Antibody Fv variants against the putative monooxygenase YdhR

Target, YdhR: MSYILQVDFPYHGPWGQEMAQAMEGLAHSIAEEPGLIWKIWTENQATQEAGGIYLFANISSAEAYLAMHSERLRNFGIPQVNGKIFAINQALTQIDRAPI

Starting Fv, with VH and VL each numbered sequentially: VH: QVQLVQSGAEVKKPGASVKVSCKASGYVFTFYDMHWVRQAPGQGLEWMGYIFPNNGETSYHQNFKDRVTMTRDTSISTAYMELSRLRSDDTAVYYCARLREAFVEKSPLDIWGQGTTVTVSS VL: DIVMSQSPSSLSASVGDRVTITCKSSQSLFSSKIQRDYLAWYQQKPGKSPKLLIYWADKLQSGVPDRFSGSGSGTDFTLTISSLQPEDFATYYCQQYYKGVTFGQGTKLEIK

Predicted complex (target, then binder):
């Protein structure tokens, strides 16, 4: 049973292409994260936030990642990480054509 | 535009100290490690160490550990490298260089300062 | 320190030639965490700062011409210039960033 992890945090840049360069190695590391199926990287320059939407194969992988990633971000000066883990309502999700 | 601008050339006597500055602009100074690399005349590149400007933590190569001090002033986005007890074989061009990636320890160096020539006359 | 050995130390070539430069590390640079090698290539012209060409052994830095390419993994790495241009005559350095930083001794590429 797969789970969604939603993460957001205050973030003041870099944005767009500069963000992609700055985070390229982190993205490769995340791609190898145990239990991760995929991640969508999110950014909002207007609200000064960044984050991600993750699909995990199981809740324990999602919980372990959230704990580690929050600590990683704290060590780099992002002290407040907002993370929530949700089960997927499969019936509704299929009606709305999500590719999961 | 991302840029690192270093202080001007220095001529020093053996036993003196030199402090080279590296002013960053066009990016968030505290997000990237700053490395220092030197190059003696006609020689290759020699890594000296780095500082993480966010918290001031440093790591120095063993060859310089007892003589180098790296600092920063985040209010003016400037990193400093000070080398003490200079010898004639410290004559080199000294470069600051920024990591390509933010928030990591392991990354190549994509932005380099113009270099600072330090001459230690015997 | 991880020792980086470049070959050749110098090389003469003509505009239009294909050139290869090799770099060997004293230990593997491969990271299982990111499935990439921590190796970079730099170009340096006389009186100028080094310029990043290649990172992760085979990834081209933005703004670098595609006649430059990198290959190899583990301990053996190659920089290739597919068709030399006049502006490519320079000294080339490999660099490991797996543990600390070490540069190769450099390869001087001269016009023949």
């Amino acid at each position: 049973m797969s789970y969604i992890l939603q993460v957001d945090f205050p973030y003041h840049g870099p944005w767009g292409q500069e963000m992609a360069q700055a985070m390229e190695g982190l993205a490769h590391s995340i791609a190898e994260e145990p239990g991760l199926i995929w991640k969508i990287w999110t950014e909002n320059q207007a609200t000064q936030e960044a984050g991600g939407i993750y699909l995990f194969a199981n809740i324990s992988s999602a919980e372990a990642y959230l704990a580690m990633h929050s600590e990683r971000l704290r060590n780099f000066g992002i002290p407040q990480v907002n993370g929530k883990i949700f089960a997927i309502n499969q019936a509704l999700t299929q009606i709305d054509r999500a590719p999961i | 535009q991302v840029q690192l601008v270093q202080s001007g050339a220095e001529v020093k006597k053996p036993g003196a100290s030199v402090k080279v500055s590296c002013k960053a602009s066009g990016y968030v100074f505290t997000f990237y490690d700053m490395h220092w690399v030197r190059q003696a005349p006609g020689q290759g590149l020699e890594w000296m160490g780095y500082i993480f400007p966010n918290n001031g933590e440093t790591s120095y190569h063993q060859n310089f550990k007892d003589r180098v001090t790296m600092t920063r002033d985040t209010s003016i986005s400037t990193a400093y490298m000070e080398l003490s007890r200079l010898r004639s074989d410290d004559t080199a061009v000294y470069y600051c260089a920024r990591l390509r990636e933010a928030f990591v320890e392991k990354s190549p160096l994509d932005i380099w300062g113009q270099g600072t020539t330090v001459t230690v006359s015997s | 320190d991880i020792v980086m050995s470049q070959s050749p130390s110098s090389l003469s070539a003509s505009v239009g030639d294909r050139v290869t430069i090799t770099c060997k590390s004293s230990q593997s640079l491969f990271s299982s965490k990111i499935q990439r090698d921590y190796l970079a290539w730099y170009q340096q012209k006389p009186g100028k700062s080094p310029k990043l060409l290649i990172y992760w052994a085979d990834k081209l830095q933005s703004g670098v011409p595609d006649r430059f390419s990198g290959s190899g993994s583990g301990t053996d790495f190659t920089l290739t210039i597919s068709s030399l241009q006049p502006e490519d005559f320079a000294t080339y350095y490999c660099q490991q960033y797996y543990k600390g930083v070490t540069f190769g001794q450099g390869t001087k590429l001269e016009i023949k």

All structures and outcomes here are computed predictions rather than measurements, and real binding may differ.

1. VH Ala102 forms a backbone-to-backbone hydrogen bond with target Ala22, while the framework residue VL Tyr55 lies against target Glu24 and hydrogen-bonds to it. What does VH A102D + VL Y55K do? Result: The pair is expected to reduce affinity, so the starting design remains the parent. The candidate cannot be placed reliably on the target. Either new charge could disturb a close fit, but their effects cannot be separated.

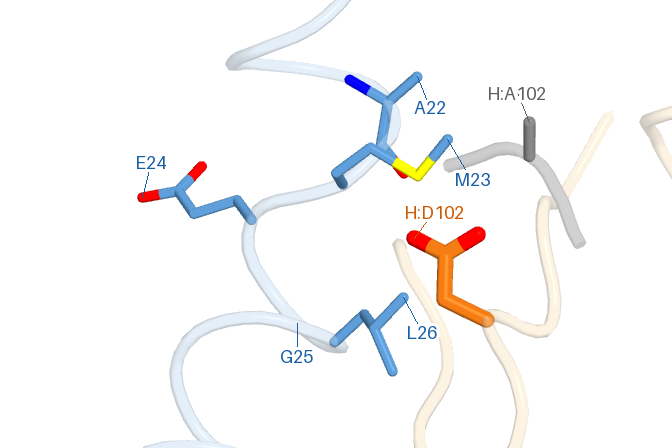
VH A102D is overlaid on the parent's pose near target Ala22 to Leu26, with the old side chain gray, the new one orange and the target blue. Throughout, dashed lines are the polar contacts of just the one model drawn; the text goes by what most predictions agree on, which may be fewer bonds.

2. VH Tyr32 in CDR-H1 grazes target Pro14 and Ala22, and VL Lys59 in CDR-L2 forms a salt bridge with target Glu24. How does VH Y32F + VL K59A compare? Result: Predicted affinity is about the same, and the parent stays. The salt bridge disappears, while VH Phe32 settles against target Ala22 and VH Phe31 meets target Tyr11. The added packing may offset the loss, or the bridge may contribute little.

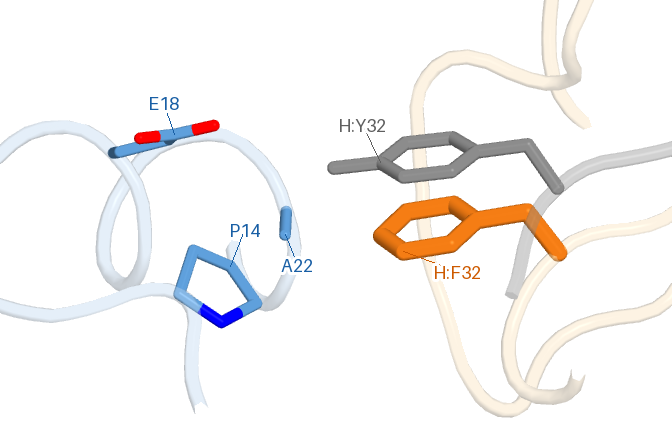
VH Y32F is shown with target Pro14, Glu18 and Ala22.

3. In CDR-H3, VH Glu101 rests against target Ala22 and hydrogen-bonds to the backbone of target Gly25. What follows from VH E101Y? Result: This candidate is a poorer predicted binder and is set aside. No dependable binding geometry emerges, but a bulky ring probably cannot reproduce the carboxylate's approach to the target helix.

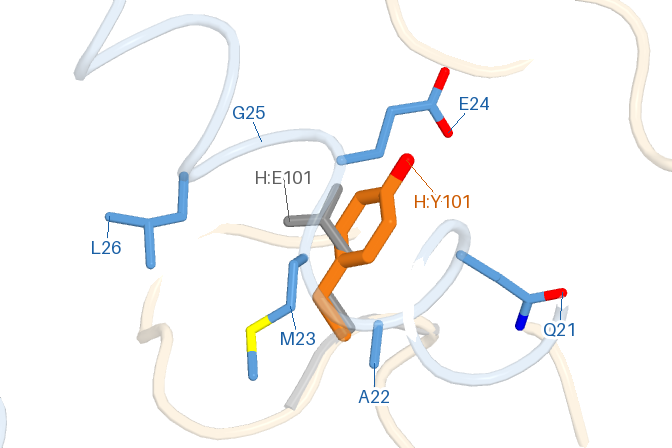
VH E101Y is overlaid on the parent's pose beside target Gln21 to Leu26.

4. VH Glu101 contacts target Ala22 and Gly25, and VL Arg36 in CDR-L1 hydrogen-bonds to target His28. What happens with VH E101D + VL R36K, which preserves both charges? Result: The pair is expected to enhance affinity greatly, and the candidate becomes the parent. VH Asp101 keeps the backbone bond and fits against target Gly25, while VL Lys36 leans on target His28. VH Thr30 gains a bond to the backbone of target Phe76, and VH Phe31 meets target Tyr11 and Ile78, although VH Arg100 and Asp110 let go of target Gln21. The shorter acid may let the Fv seat better, but neither mutation can be credited alone.

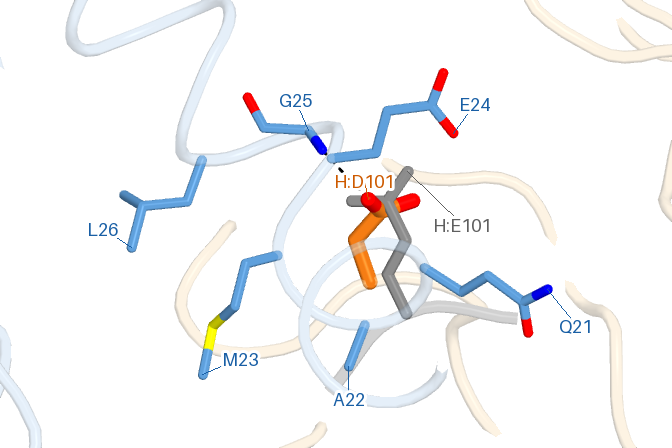
VH E101D is shown with target Gln21 to Leu26.

5. VH Asn54 in CDR-H2 sits against target Asn75 and Phe76, hydrogen-bonding to the former's backbone. How does VH N54L fare? Result: It is expected to be a much weaker binder and is dropped. The modelled complex is uncertain. Leucine is similar in size but has no amide, which suggests that hydrogen bonding matters here.

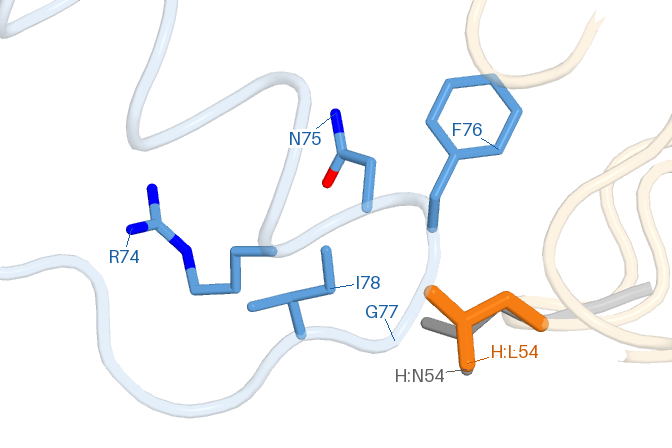
VH N54L is overlaid on the parent's pose beside target Arg74 to Ile78.

6. VH Asp101 bonds to the backbone of target Gly25, and VL Ile34 in CDR-L1 touches target Ser29. What is the effect of VH D101A + VL I34L? Result: The candidate underperforms heavily in silico, and the parent is retained. No reliable placement is found. Losing the hydrogen-bonding carboxylate is a plausible cause, though leucine's different branching could contribute.

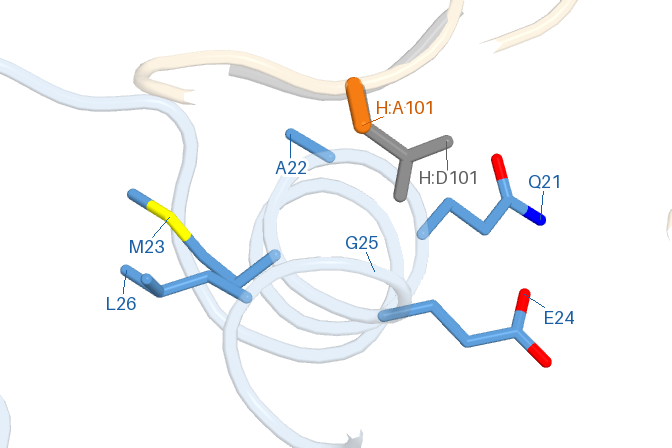
VH D101A is overlaid on the parent's pose near target Gln21 to Leu26.

7. VH Phe103 in CDR-H3 nestles among target Met23, Leu26, Leu73, Phe76 and Ile78. What does VH F103G do? Result: The mutation is expected to reduce affinity sharply and is not kept. The binding geometry becomes uncertain. Removing the ring probably empties a hydrophobic pocket between two target helices, and glycine may also loosen the loop.

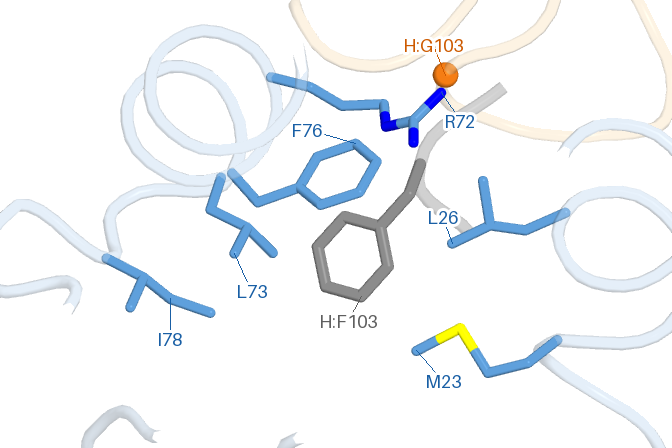
VH F103G is shown with target Met23, Leu26, Leu73, Phe76 and Ile78.

8. VH Asp101 engages target Gly25, while VL Ser62 in CDR-L2 only skims target Gln21. How does VH D101G + VL S62M compare? Result: It is a far poorer predicted binder, so the parent stands. There is no trustworthy complex to inspect. Glycine, like alanine, removes the carboxylate, which points toward VH position 101, although a second mutation clouds both cases.

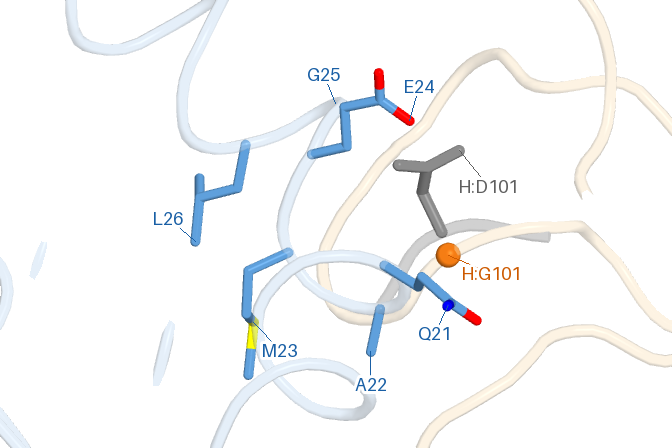
VH D101G is shown with target Gln21 to Leu26.

9. VH Phe31 in CDR-H1 lies against target Tyr11, Phe76 and Ile78. What comes of adding a hydroxyl through VH F31Y? Result: The candidate is expected to be a much stronger binder and takes over as parent. VH Tyr31 still contacts target Tyr11 and Ile78 and adds a hydrogen bond to the backbone of target His12. VH Val28 now reaches target His12 and VH Phe103 reaches target Tyr11, while VH Thr30 loses its bond to target Phe76. The hydroxyl likely anchors this target loop while the ring retains most of its packing.

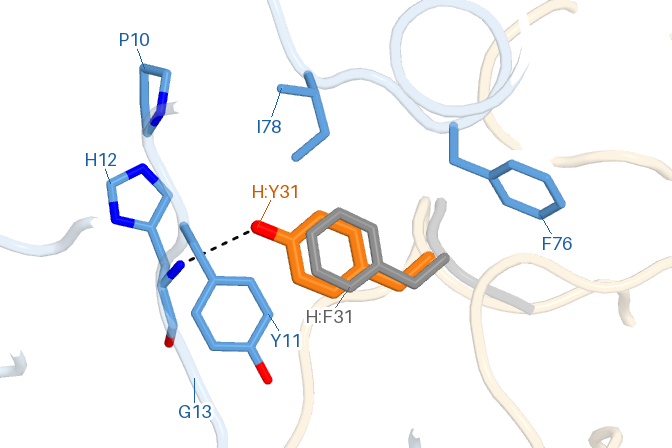
VH F31Y is shown with target Tyr11, His12, Phe76 and Ile78.

10. VH Arg100 in CDR-H3 makes a salt bridge with target Glu24. What happens with VH R100N? Result: The candidate underperforms the parent in silico and is discarded. VH Asn100 merely brushes target Ala22. A short, neutral side chain cannot replace the charge pairing, and a new contact between VH Asn54 and target Gly77 apparently does not compensate.

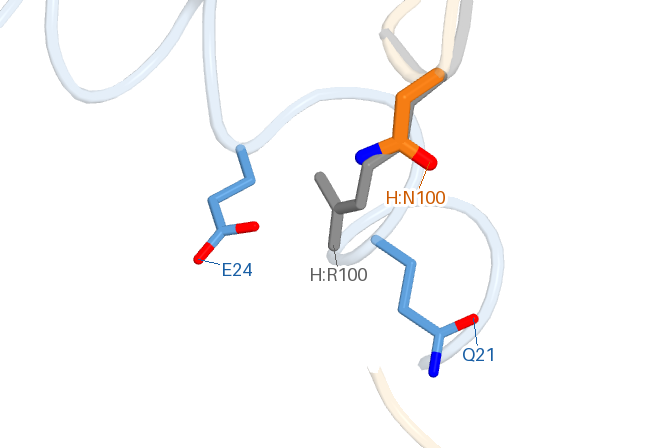
VH R100N is shown with target Gln21 and Glu24.

11. VH Asp33 in CDR-H1 makes only faint contact with target Phe76. How does VH D33L fare? Result: The mutation is expected to enhance affinity and is carried forward. VH Leu33 presses against target Phe76, while VH Asn54 gains contact with target Gly77 and loses its bond to the backbone of target Asn75. A nonpolar side chain probably suits the aromatic ring better than a carboxylate, which is costly to withdraw from water.

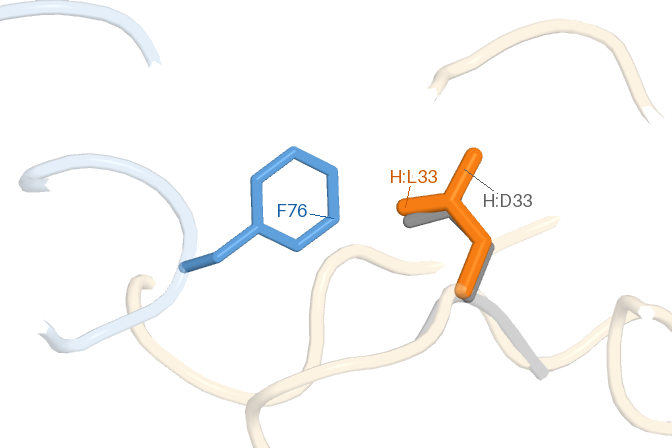
VH D33L is shown with target Phe76.

12. VH Asn55 in CDR-H2 just reaches target Asn75. What does VH N55Y change? Result: In silico the candidate is roughly level with the parent, which stays. VH Tyr55 makes fuller contact with target Asn75, but covering this polar side chain seems to be worth little.

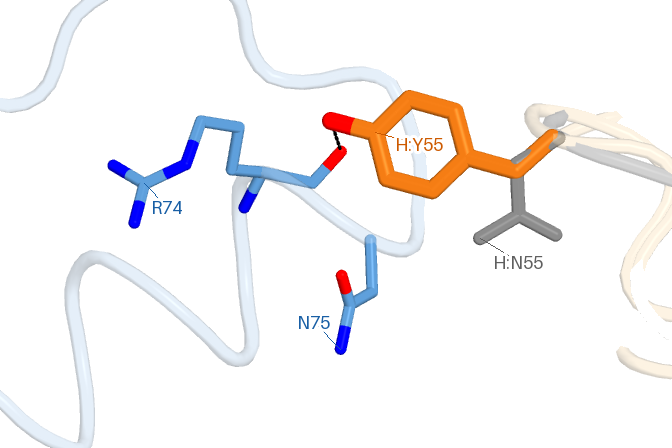
VH N55Y is shown with target Arg74 and Asn75.

13. VH Tyr32 lightly touches target Pro14, Ala22 and Phe76, and VH Phe52 in CDR-H2 rests on target Phe76. What follows from VH Y32H + VH F52W? Result: No clear change in affinity is expected, and neither mutation is kept. VH Trp52 spans target Asn75 and Phe76, while VH His32 only grazes the latter. VH Thr30, Asn54 and Asp101 gain hydrogen bonds to the target backbone, though VH Asp101 no longer fits against target Gly25. The contacts do not explain why these additions bring no benefit.

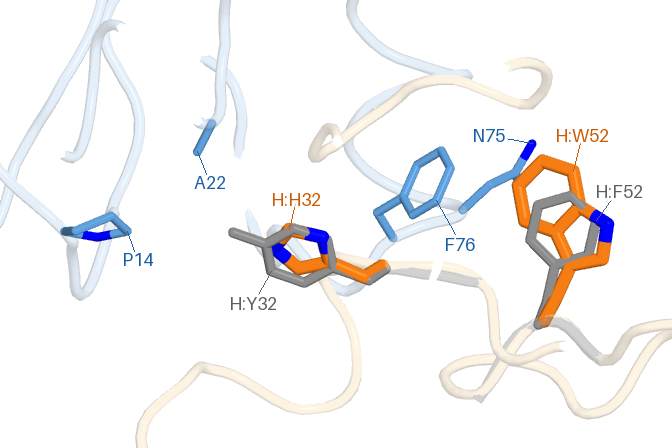
VH Y32H + VH F52W is shown with target Pro14, Ala22, Asn75 and Phe76.

14. VH Tyr32 sits at the fringe of target Pro14, Ala22 and Phe76. What if VH Y32G removes its side chain? Result: The candidate is a comparable predicted binder, and the parent is unchanged. VH Gly32 keeps a marginal contact with target Phe76, and the ring appears to contribute little.

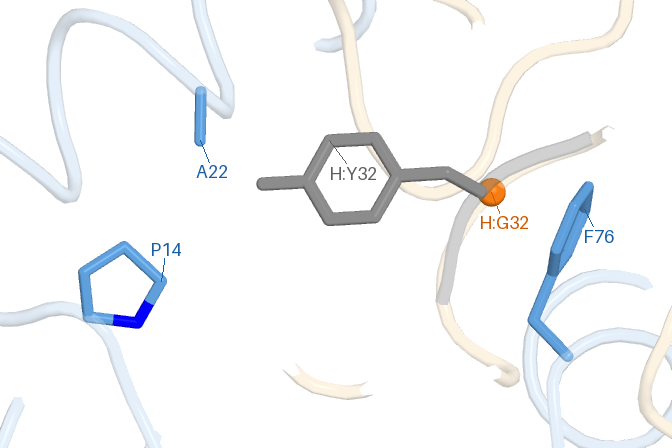
VH Y32G is shown with target Pro14, Ala22 and Phe76.

15. VL Lys33 in CDR-L1 brushes target His28, Ser29 and Glu32. How does VL K33S compare? Result: Expected affinity holds about steady, so the parent remains. VL Ser33 makes the same glancing contacts, suggesting that the lysine gains little from the nearby acid.

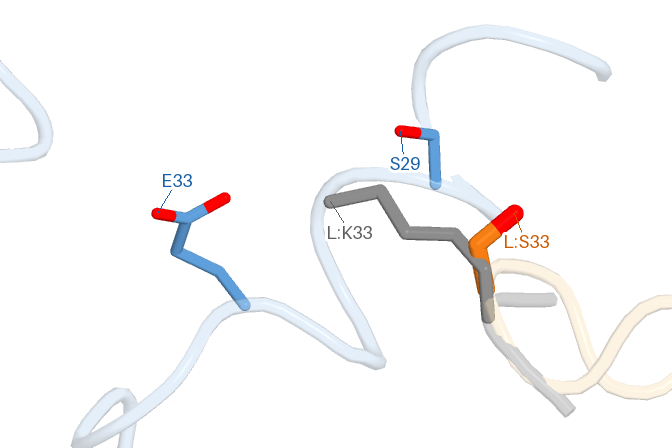
VL K33S is shown with target Ser29 and Glu33.

The best predicted binder overall is candidate 11, which carries VH F31Y + VH D33L + VH E101D + VL R36K. It far outperforms the starting design in silico, and its interface is modelled with confidence.

Final Fv: VH: QVQLVQSGAEVKKPGASVKVSCKASGYVFTYYLMHWVRQAPGQGLEWMGYIFPNNGETSYHQNFKDRVTMTRDTSISTAYMELSRLRSDDTAVYYCARLRDAFVEKSPLDIWGQGTTVTVSS VL: DIVMSQSPSSLSASVGDRVTITCKSSQSLFSSKIQKDYLAWYQQKPGKSPKLLIYWADKLQSGVPDRFSGSGSGTDFTLTISSLQPEDFATYYCQQYYKGVTFGQGTKLEIK

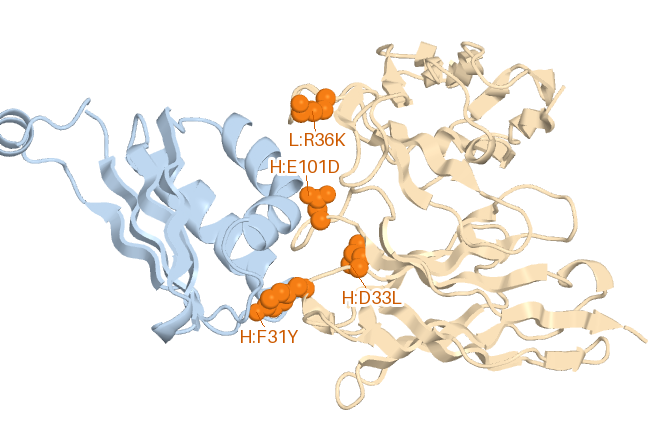
The whole final complex is shown with the target pale blue, the binder pale orange and the side chains that differ from the start as orange spheres.

Against YdhR, the predictions favor hydrophobic coverage around target Phe76, bordered by hydrogen bonds to the target backbone. VH Phe103 supplies a large ring for the pocket, while nonpolar VH Leu33 and an aromatic residue at VH 52 cover target Phe76. The backbone bonds come from VH Tyr31 to target His12, VH Asn54 to target Arg74, VH Asp101 to target Gly25, and the main chain of VH Ala102 to target Ala22. The short acid at VH 101 is favored together with VL Lys36, which rests against target His28.

Target Glu24 is best matched by a positive charge at VH 100. VL Tyr55, Trp56 and Lys59 also surround it, though no candidate isolates their contributions. VH 32, VH 55 and VL 33 tolerate the substitutions tried without predicted gain.

The predictions argue against removing the ring at VH 103, putting leucine at VH 54, neutralizing VH 100 or leaving an acid at VH 33. They also disfavor every candidate lacking an acid at VH 101, and the combination of new charges at VH 102 and VL 55.